Side-chain changes in a nanobody against an Archaeoglobales UspA domain-containing protein

The target, a UspA domain-containing protein from Archaeoglobales: MKVLVPLDFSKEAEKALEFAKKHGWSVIVLHVLEESMLEKVYPWFSKPGMDFKKFVEERLREVEKELEKYDAEKRIVKTGKCWKAIIETAEEEGVDMIVMTERGSGAVEMQEFVLGSCAEKVARHAKKPVLIVR

The starting nanobody (VHH): QVQLQESGGGLVQAGGSLRLSCAASGTTSNIVAMGWYRQAPGKEREFVAAIMKDGDTNYADSVKGRFTISRDNAKNTVYLQMNSLKPEDTAVYYCAVLRENPRTLLFYEYWGQGTQVTVSS

Co-folded model of the target and the binder:
């Protein structure tokens, strides 16, 4: 069985990866950089020589390095809306199932439910089976 | 949690000056920038100025040359010197802090309660 595991690098999201690996499945991990968040914070970083495209490219490189720490068959980073990127990647990679958690870790920050709301939209719109690990 | 306390707002005549300050307390680790947003009645909240951890500054075009941002790293306090104020600068000014979670690489914004700046013509 080949599965897609979206990660936000939280301990909660890592439960989905651990579950898939415990079952001996072939795992593809995906991280999605939400462009809306990057657009929101970009003004803080804007300066000569740092346009939005370059800002995004630097963030992609940082995320790719972080994703290398995970043991998986394949590691993918995409930009865009979380749920759309997950569904598209699942189709592109020909996975049998998407395995994710209901929400990220219990950190009390603006984005504590980003993966959770993403999971709802993935479950609503995916053509592939979706397993929510609790 | 980051708690932010603004001060220094008030009423001033056009052409005048005000100095805002904001002290950050609580969980202040991994703050990568401090700055200011503002919201005029009926408008979206807009970016005003930021000062990065390394000292680099960034300003909205509408305030360049009139506003100066600075910070005291030891006190986690950011200041906004506002000169040559115009009636269109009238807004609630919010102190903001940008944290980066070093593991998730996500950004988190924290906001103060806001301080009113009113510029009379």
């Amino acid at each position: 069985m080949k599965v897609l595991v979206p990660l936000d690098f939280s301990k909660e999201a890592e439960k989905a990866l651990e579950f898939a690996k415990k079952h001996g499945w072939s795992v593809i991990v995906l991280h999605v950089l939400e462009e809306s968040m990057l657009e929101k914070v970009y003004p803080w970083f804007s300066k000569p020589g740092m346009d939005f495209k370059k800002f995004v490219e630097e963030r992609l490189r940082e995320v790719e390095k972080e994703l290398e720490k995970y043991d998986a068959e394949k590691r993918i980073v995409k930009t865009g809306k979380c749920w759309k990127a997950i569904i598209e990647t699942a189709e592109e990679e020909g996975v049998d199932m998407i395995v994710m958690t209901e929400r990220g870790s219990g950190a009390v920050e603006m984005q504590e439910f980003v993966l959770g709301s993403c999971a709802e939209k993935v479950a609503r719109h995916a053509k592939k089976p979706v397993l929510i690990v609790r | 949690q980051v708690q932010l306390q603004e001060s220094g707002g008030g009423l001033v005549q056009a052409g005048g000056s005000l100095r805002l300050s904001c002290a950050a307390s609580g969980t202040t680790s991994n703050i990568v920038a401090m700055g200011w947003y503002r919201q005029a009645p009926g408008k979206e909240r807009e970016f005003v100025a930021a000062i990065m951890k390394d000292g680099d500054t960034n300003y909205a075009d509408s305030v360049k040359g009139r506003f100066t941002i600075s910070r005291d790293n030891a006190k986690n306090t950011v200041y906004l010197q506002m000169n040559s104020l115009k009636p269109e600068d009238t807004a609630v000014y919010y102190c903001a802090v940008l944290r980066e979670n070093p593991r998730t690489l996500l950004f988190y914004e924290y906001w103060g309660q806001g301080t009113q700046v009113t510029v009379s013509s």

The site includes a largely hydrophobic helical patch (target M37, V41, P43, W44 and F45), a charged helical stretch (R59, E62 and E66), and loop residues around F9 and E109. The nanobody surrounds target W44 with framework and CDR side chains, while CDR3 reaches across the rest. Numbering is sequential along each chain, not an antibody scheme. All structures here are modelled, and every effect on binding is computed from those models, not measured. Each candidate is made from and compared with the baseline, the best design so far.

The first candidate combines R99H and F107D in CDR3. Binder R99 has no consistent target contact, whereas F107 lies against target M37, V41, F45, F55 and R59. The pair is predicted to impair binding and is dropped. No reliable bound arrangement emerges. A charged aspartate in that greasy patch is the likely problem, though the changes are not separated.

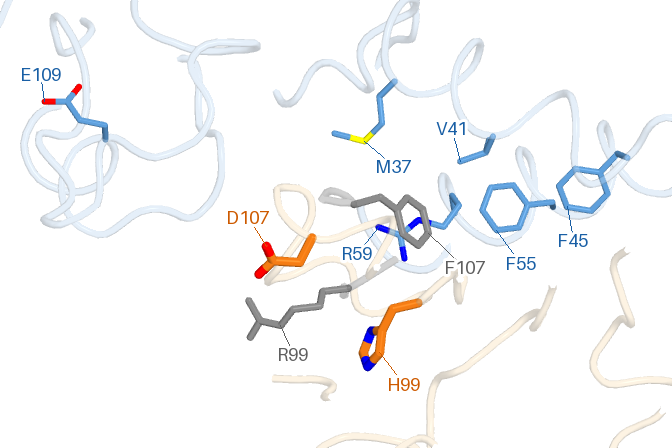
Binder changes F107D and R99H near target M37, V41, F45, F55 and R59, with old side chains gray, new ones orange and target residues blue. Each close-up shows one of several predicted models, with close polar atoms joined by dashes; the text counts only contacts that most of the models share.

Next come M52L in CDR2 and L105N in CDR3. Binder M52 rests on target W44 and F45, while L105 touches target V63 and hydrogen-bonds through its backbone to R59. Predicted affinity decreases, so neither is kept. The complex cannot be modelled with confidence, but polar asparagine may be a poor substitute for leucine against a valine.

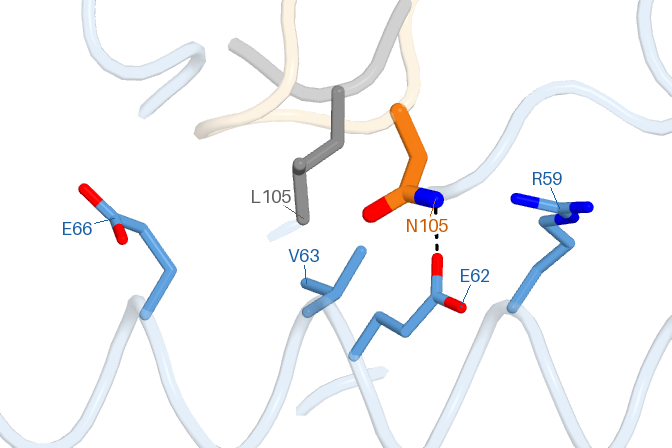
Binder change L105N with target R59, E62, V63 and E66.

T104M and F107Y both fall in CDR3, where T104 grazes target D8, F9 and S10, and F107 occupies the hydrophobic patch. Predicted affinity is about unchanged, and the baseline stays. M104 now packs against target D8 and F9, and Y107 keeps the old contacts except F55. However, target R59 loses its salt bridge to binder E100 and its hydrogen bond to binder L105, so gains and losses may cancel.

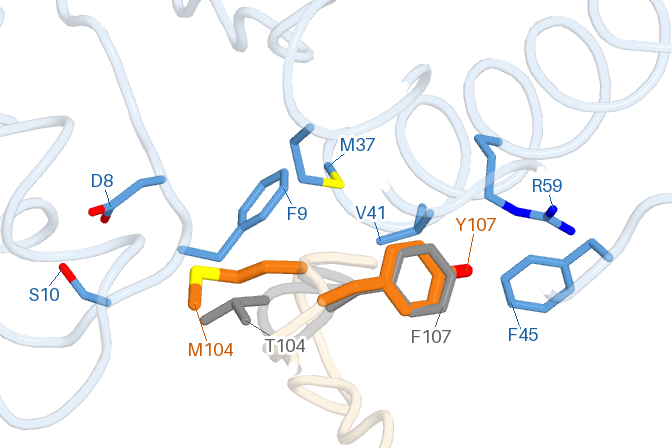
Binder changes F107Y and T104M with target D8, F9, S10, M37, V41, F45 and R59.

Another candidate pairs M52W, at the residue touching target W44 and F45, with Y108P, at a CDR3 residue lying against target E109. It is predicted to bind far more weakly and is discarded. There is no trustworthy complex to inspect. Tryptophan could crowd the target's rings, and proline could distort the CDR3 backbone.

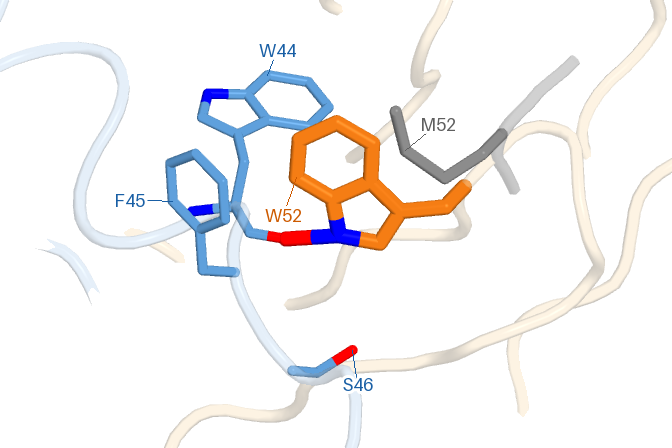
Binder change M52W with target W44, F45 and S46.

M52T and Y108F alter the same positions, again starting from contacts with target W44 and F45 and with target E109. This pair is predicted to improve binding and becomes the baseline. The smaller T52 only brushes the two rings, while F108 still meets target E109. Elsewhere, binder D56 gains packing against target K47, and binder L106 against target M37. Trimming side chains may let the surfaces settle together, but this comparison cannot divide the credit.

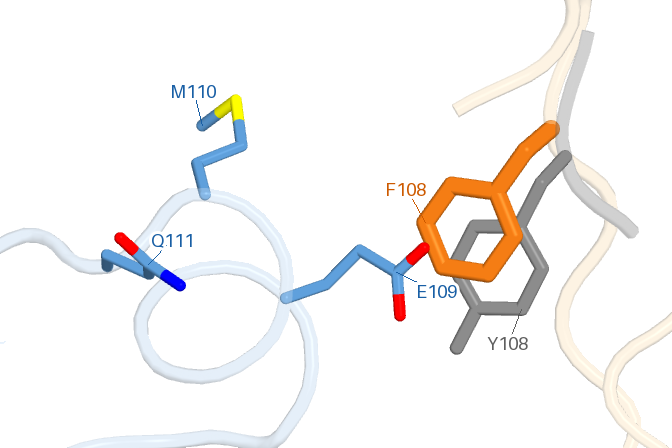
Binder change Y108F with target E109, M110 and Q111.

L98I changes a CDR3 leucine that contacts target V41, W44 and F45. The result is a poorer predicted binder, so leucine stays. I98 reaches V41 and W44 but misses F45. Binder F107 also loses target F45, and binder E109 loses its hydrogen bond to target W44. Some contacts form elsewhere, but isoleucine, branching closer to the backbone, probably fits this spot less well despite being similarly hydrophobic.

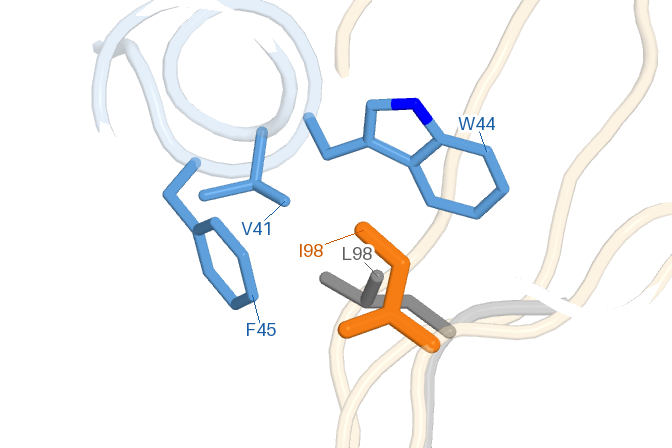
Binder change L98I with target V41, W44 and F45.

E100K reverses a charge in CDR3, where the glutamate forms a salt bridge with target R59 but also sits near the negative E62. Predicted affinity increases, and K100 joins the baseline. The lysine bridges to target E62 and now has R59 as its like-charged neighbor. Binder L105 gains packing on E62 but loses its hydrogen bond to R59. With target E66 on the same stretch, a positive charge may suit this surface better overall.

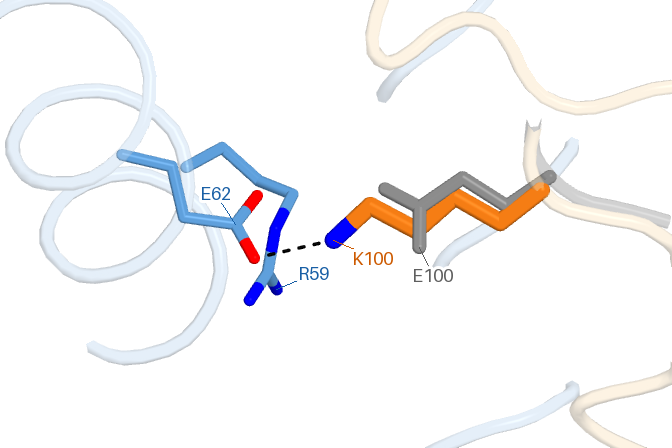
Binder change E100K with target R59 and E62.

T104R replaces a threonine in light contact with target D8, F9, S10 and S105. It is predicted to bind much worse and is not kept. R104 packs against target F9 and S10 and forms a salt bridge with E112, while binder L105 loses target E66. These contacts do not explain so large a drop, and they show that a new salt bridge is no guarantee of a better prediction.

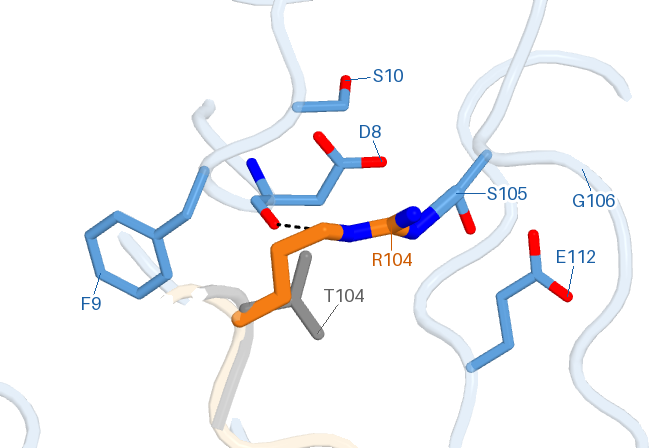
Binder change T104R with target D8, F9, S10, S105 and E112.

L106G and F108P come together in CDR3. In the current baseline, L106 skims target S105 and F108 rests on target A107. Predicted affinity decreases sharply, and both are dropped. G106 now grazes target V41 and P108 lies against target W44, while binder E109 loses its packing on target K40. The new partners suggest a rearranged loop, plausibly because glycine loosens the backbone and proline restricts it.

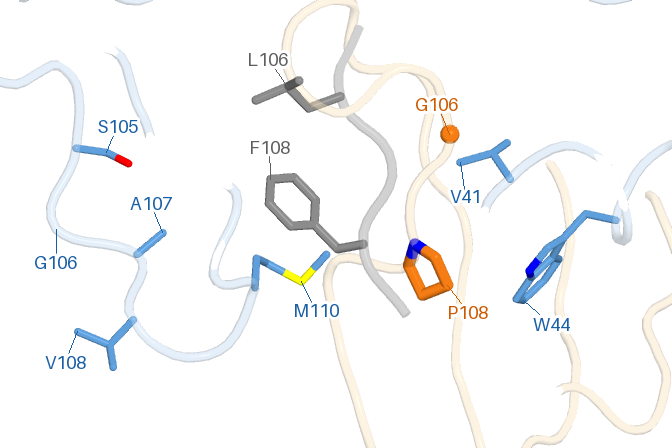
Binder changes F108P and L106G with target V41, W44, S105 and A107.

R99Y, on its own, replaces an arginine that makes no lasting contact with the target. It is predicted to impair binding, so the baseline holds. The tyrosine makes no lasting contact either, and the interface offers no explanation.

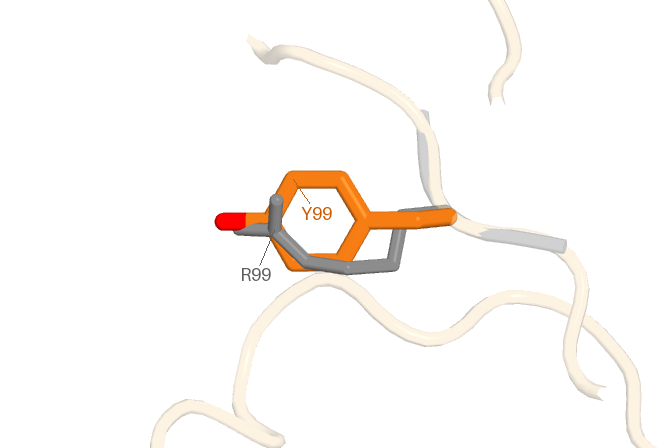
Binder change R99Y, with no target residue close enough to be drawn.

K100N and F108M replace the lysine paired with target E62 and the ring resting on target A107. This candidate is a far poorer predicted binder and is set aside. Its placement on the target is too uncertain to read contacts from. Losing the charge, the rigid ring or both could be responsible.

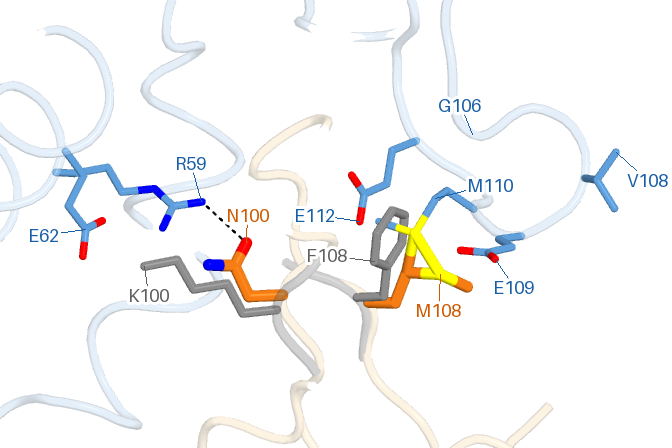
Binder changes F108M and K100N with target R59, E62, E109 and M110.

F108Y restores the original tyrosine where phenylalanine touches target A107. It is predicted to bind more weakly, so F108 stays. Y108 lies against target E109 and M110 instead, and binder R103 comes up against the like-charged target K11. The hydroxyl may shift where the ring sits. This single change supports phenylalanine over tyrosine here, at least in the current baseline.

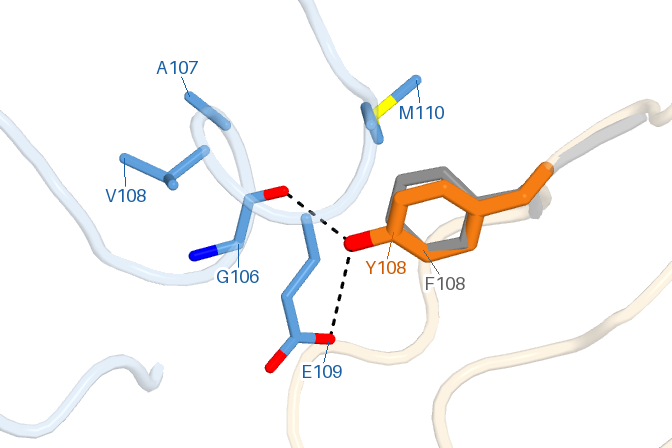
Binder change F108Y with target A107, E109 and M110.

D56Q and F108I change a CDR2 aspartate that forms a salt bridge with target K47, along with the ring on target A107. Predicted affinity decreases, and neither is carried forward. Q56 still touches K47 but has no charge to pair with it, and I108 moves to target M110. Either the lost salt bridge or the lost ring could account for the result.

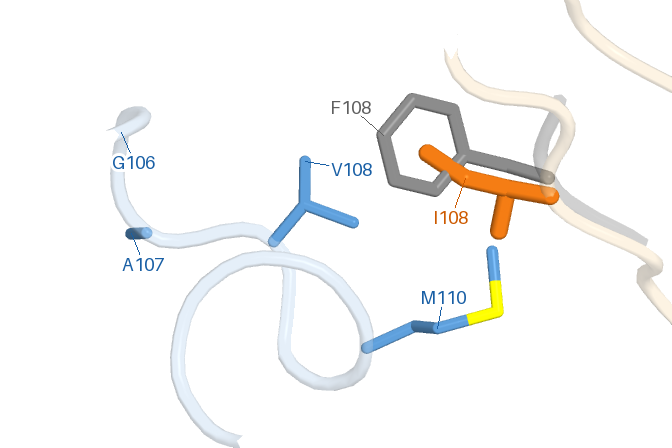
Binder change F108I with target G106, A107, V108 and M110.

F108P now appears alone, again replacing the ring on target A107. It is predicted to impair binding severely and is rejected. P108 touches target E109 and M110, while binder F107 loses target M37 and binder E109 loses its packing on target W44. Proline is thus enough for a large predicted loss without L106G, probably because it pulls its neighbors out of position.

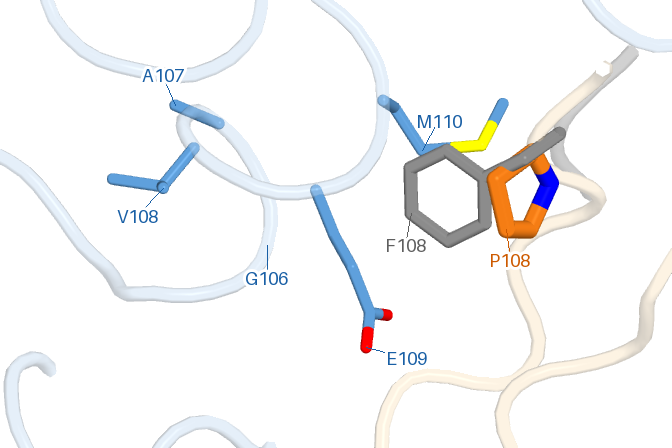
Binder change F108P with target A107, E109 and M110.

G35R in CDR1 and V97S in CDR3 alter residues that only brush target W44. The candidate is predicted to bind worse, leaving the baseline in place. R35 packs against W44 and hydrogen-bonds to the backbone of target P43, while S97 remains in marginal contact. However, framework Y37 loses both its hydrogen bond and its packing with W44, and framework F47 loses P43. The long arginine may be displacing contacts more useful than its own.

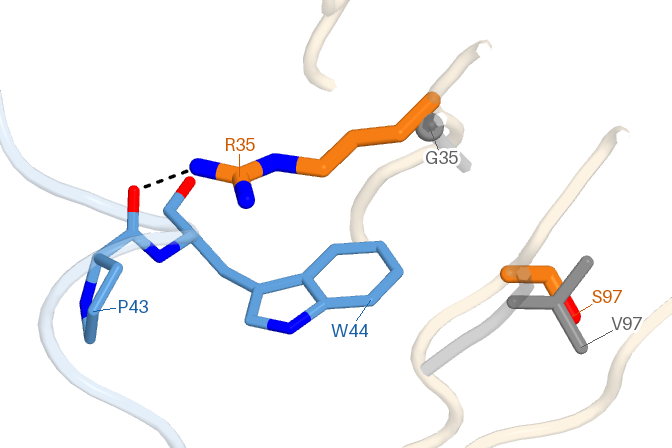
Binder changes G35R and V97S with target P43 and W44.

R99Y returns alongside L106N. Binder R99 has no regular partner on the target, and L106 only skims target S105. This candidate is predicted to bind more tightly and becomes the baseline. Neither new residue holds a contact, but binder R103 gains packing on target K11, and binder T104 on target S10. Since R99Y alone lowers predicted affinity, the gain points to L106N, at least in the presence of Y99. Asparagine may suit a position with little to pack against, or favor a helpful loop shape.

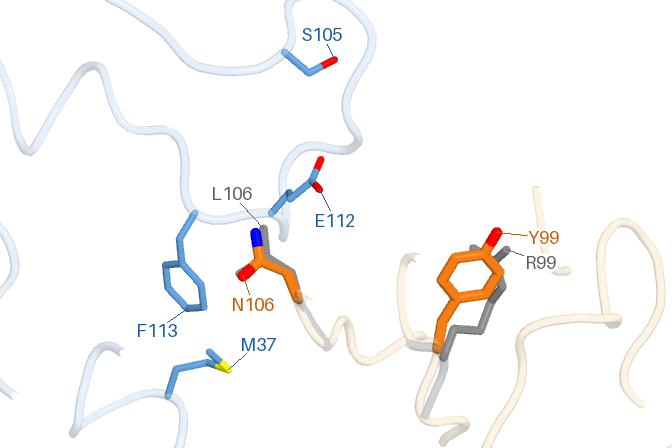
Binder changes L106N and R99Y with target M37, S105, E112 and F113.

The best design overall carries M52T, R99Y, E100K, L106N and Y108F: QVQLQESGGGLVQAGGSLRLSCAASGTTSNIVAMGWYRQAPGKEREFVAAITKDGDTNYADSVKGRFTISRDNAKNTVYLQMNSLKPEDTAVYYCAVLYKNPRTLNFFEYWGQGTQVTVSS

It is predicted to bind far better than the starting nanobody, with moderate confidence in the modelled interface.

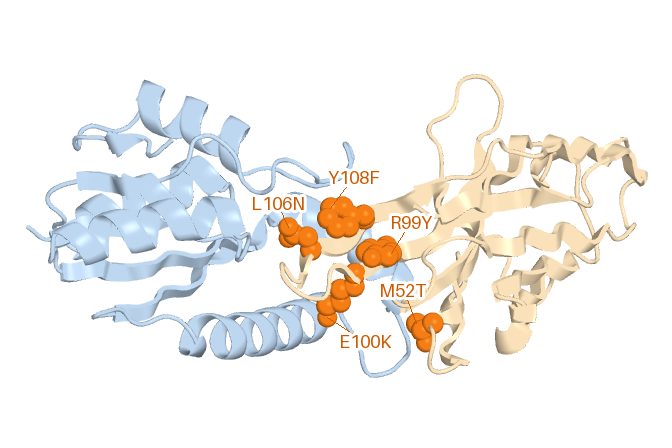
The whole final complex, with the target pale blue, the binder pale orange and side chains that differ from the start as orange spheres.

The predictions favor a binder that closely encloses target W44 and covers the hydrophobic patch beside it. Small alanines at binder positions 33, 50 and 96 pack around that tryptophan, and binder Y37 and E109 hydrogen-bond to it. The patch is best served by leucine rather than isoleucine at binder position 98, and apparently by an aromatic ring at 107. Around this core, the favored design matches charges: binder D56 with target K47, binder K100 with target E62, binder R103 with target E14, and binder E109 with target K40.

Among the remaining binder positions, the predictions prefer phenylalanine at 108 and, alongside Y99, asparagine at 106. A compact threonine at 52 and a hydrophobic leucine at 105 also belong to the best design, though neither position is varied alone. The predictions argue most clearly against proline at 108 and arginine at 104. On the weaker evidence of paired changes, they also disfavor aspartate at 107, bulky residues at 35 or 52, and removing the charge at 56 or 100.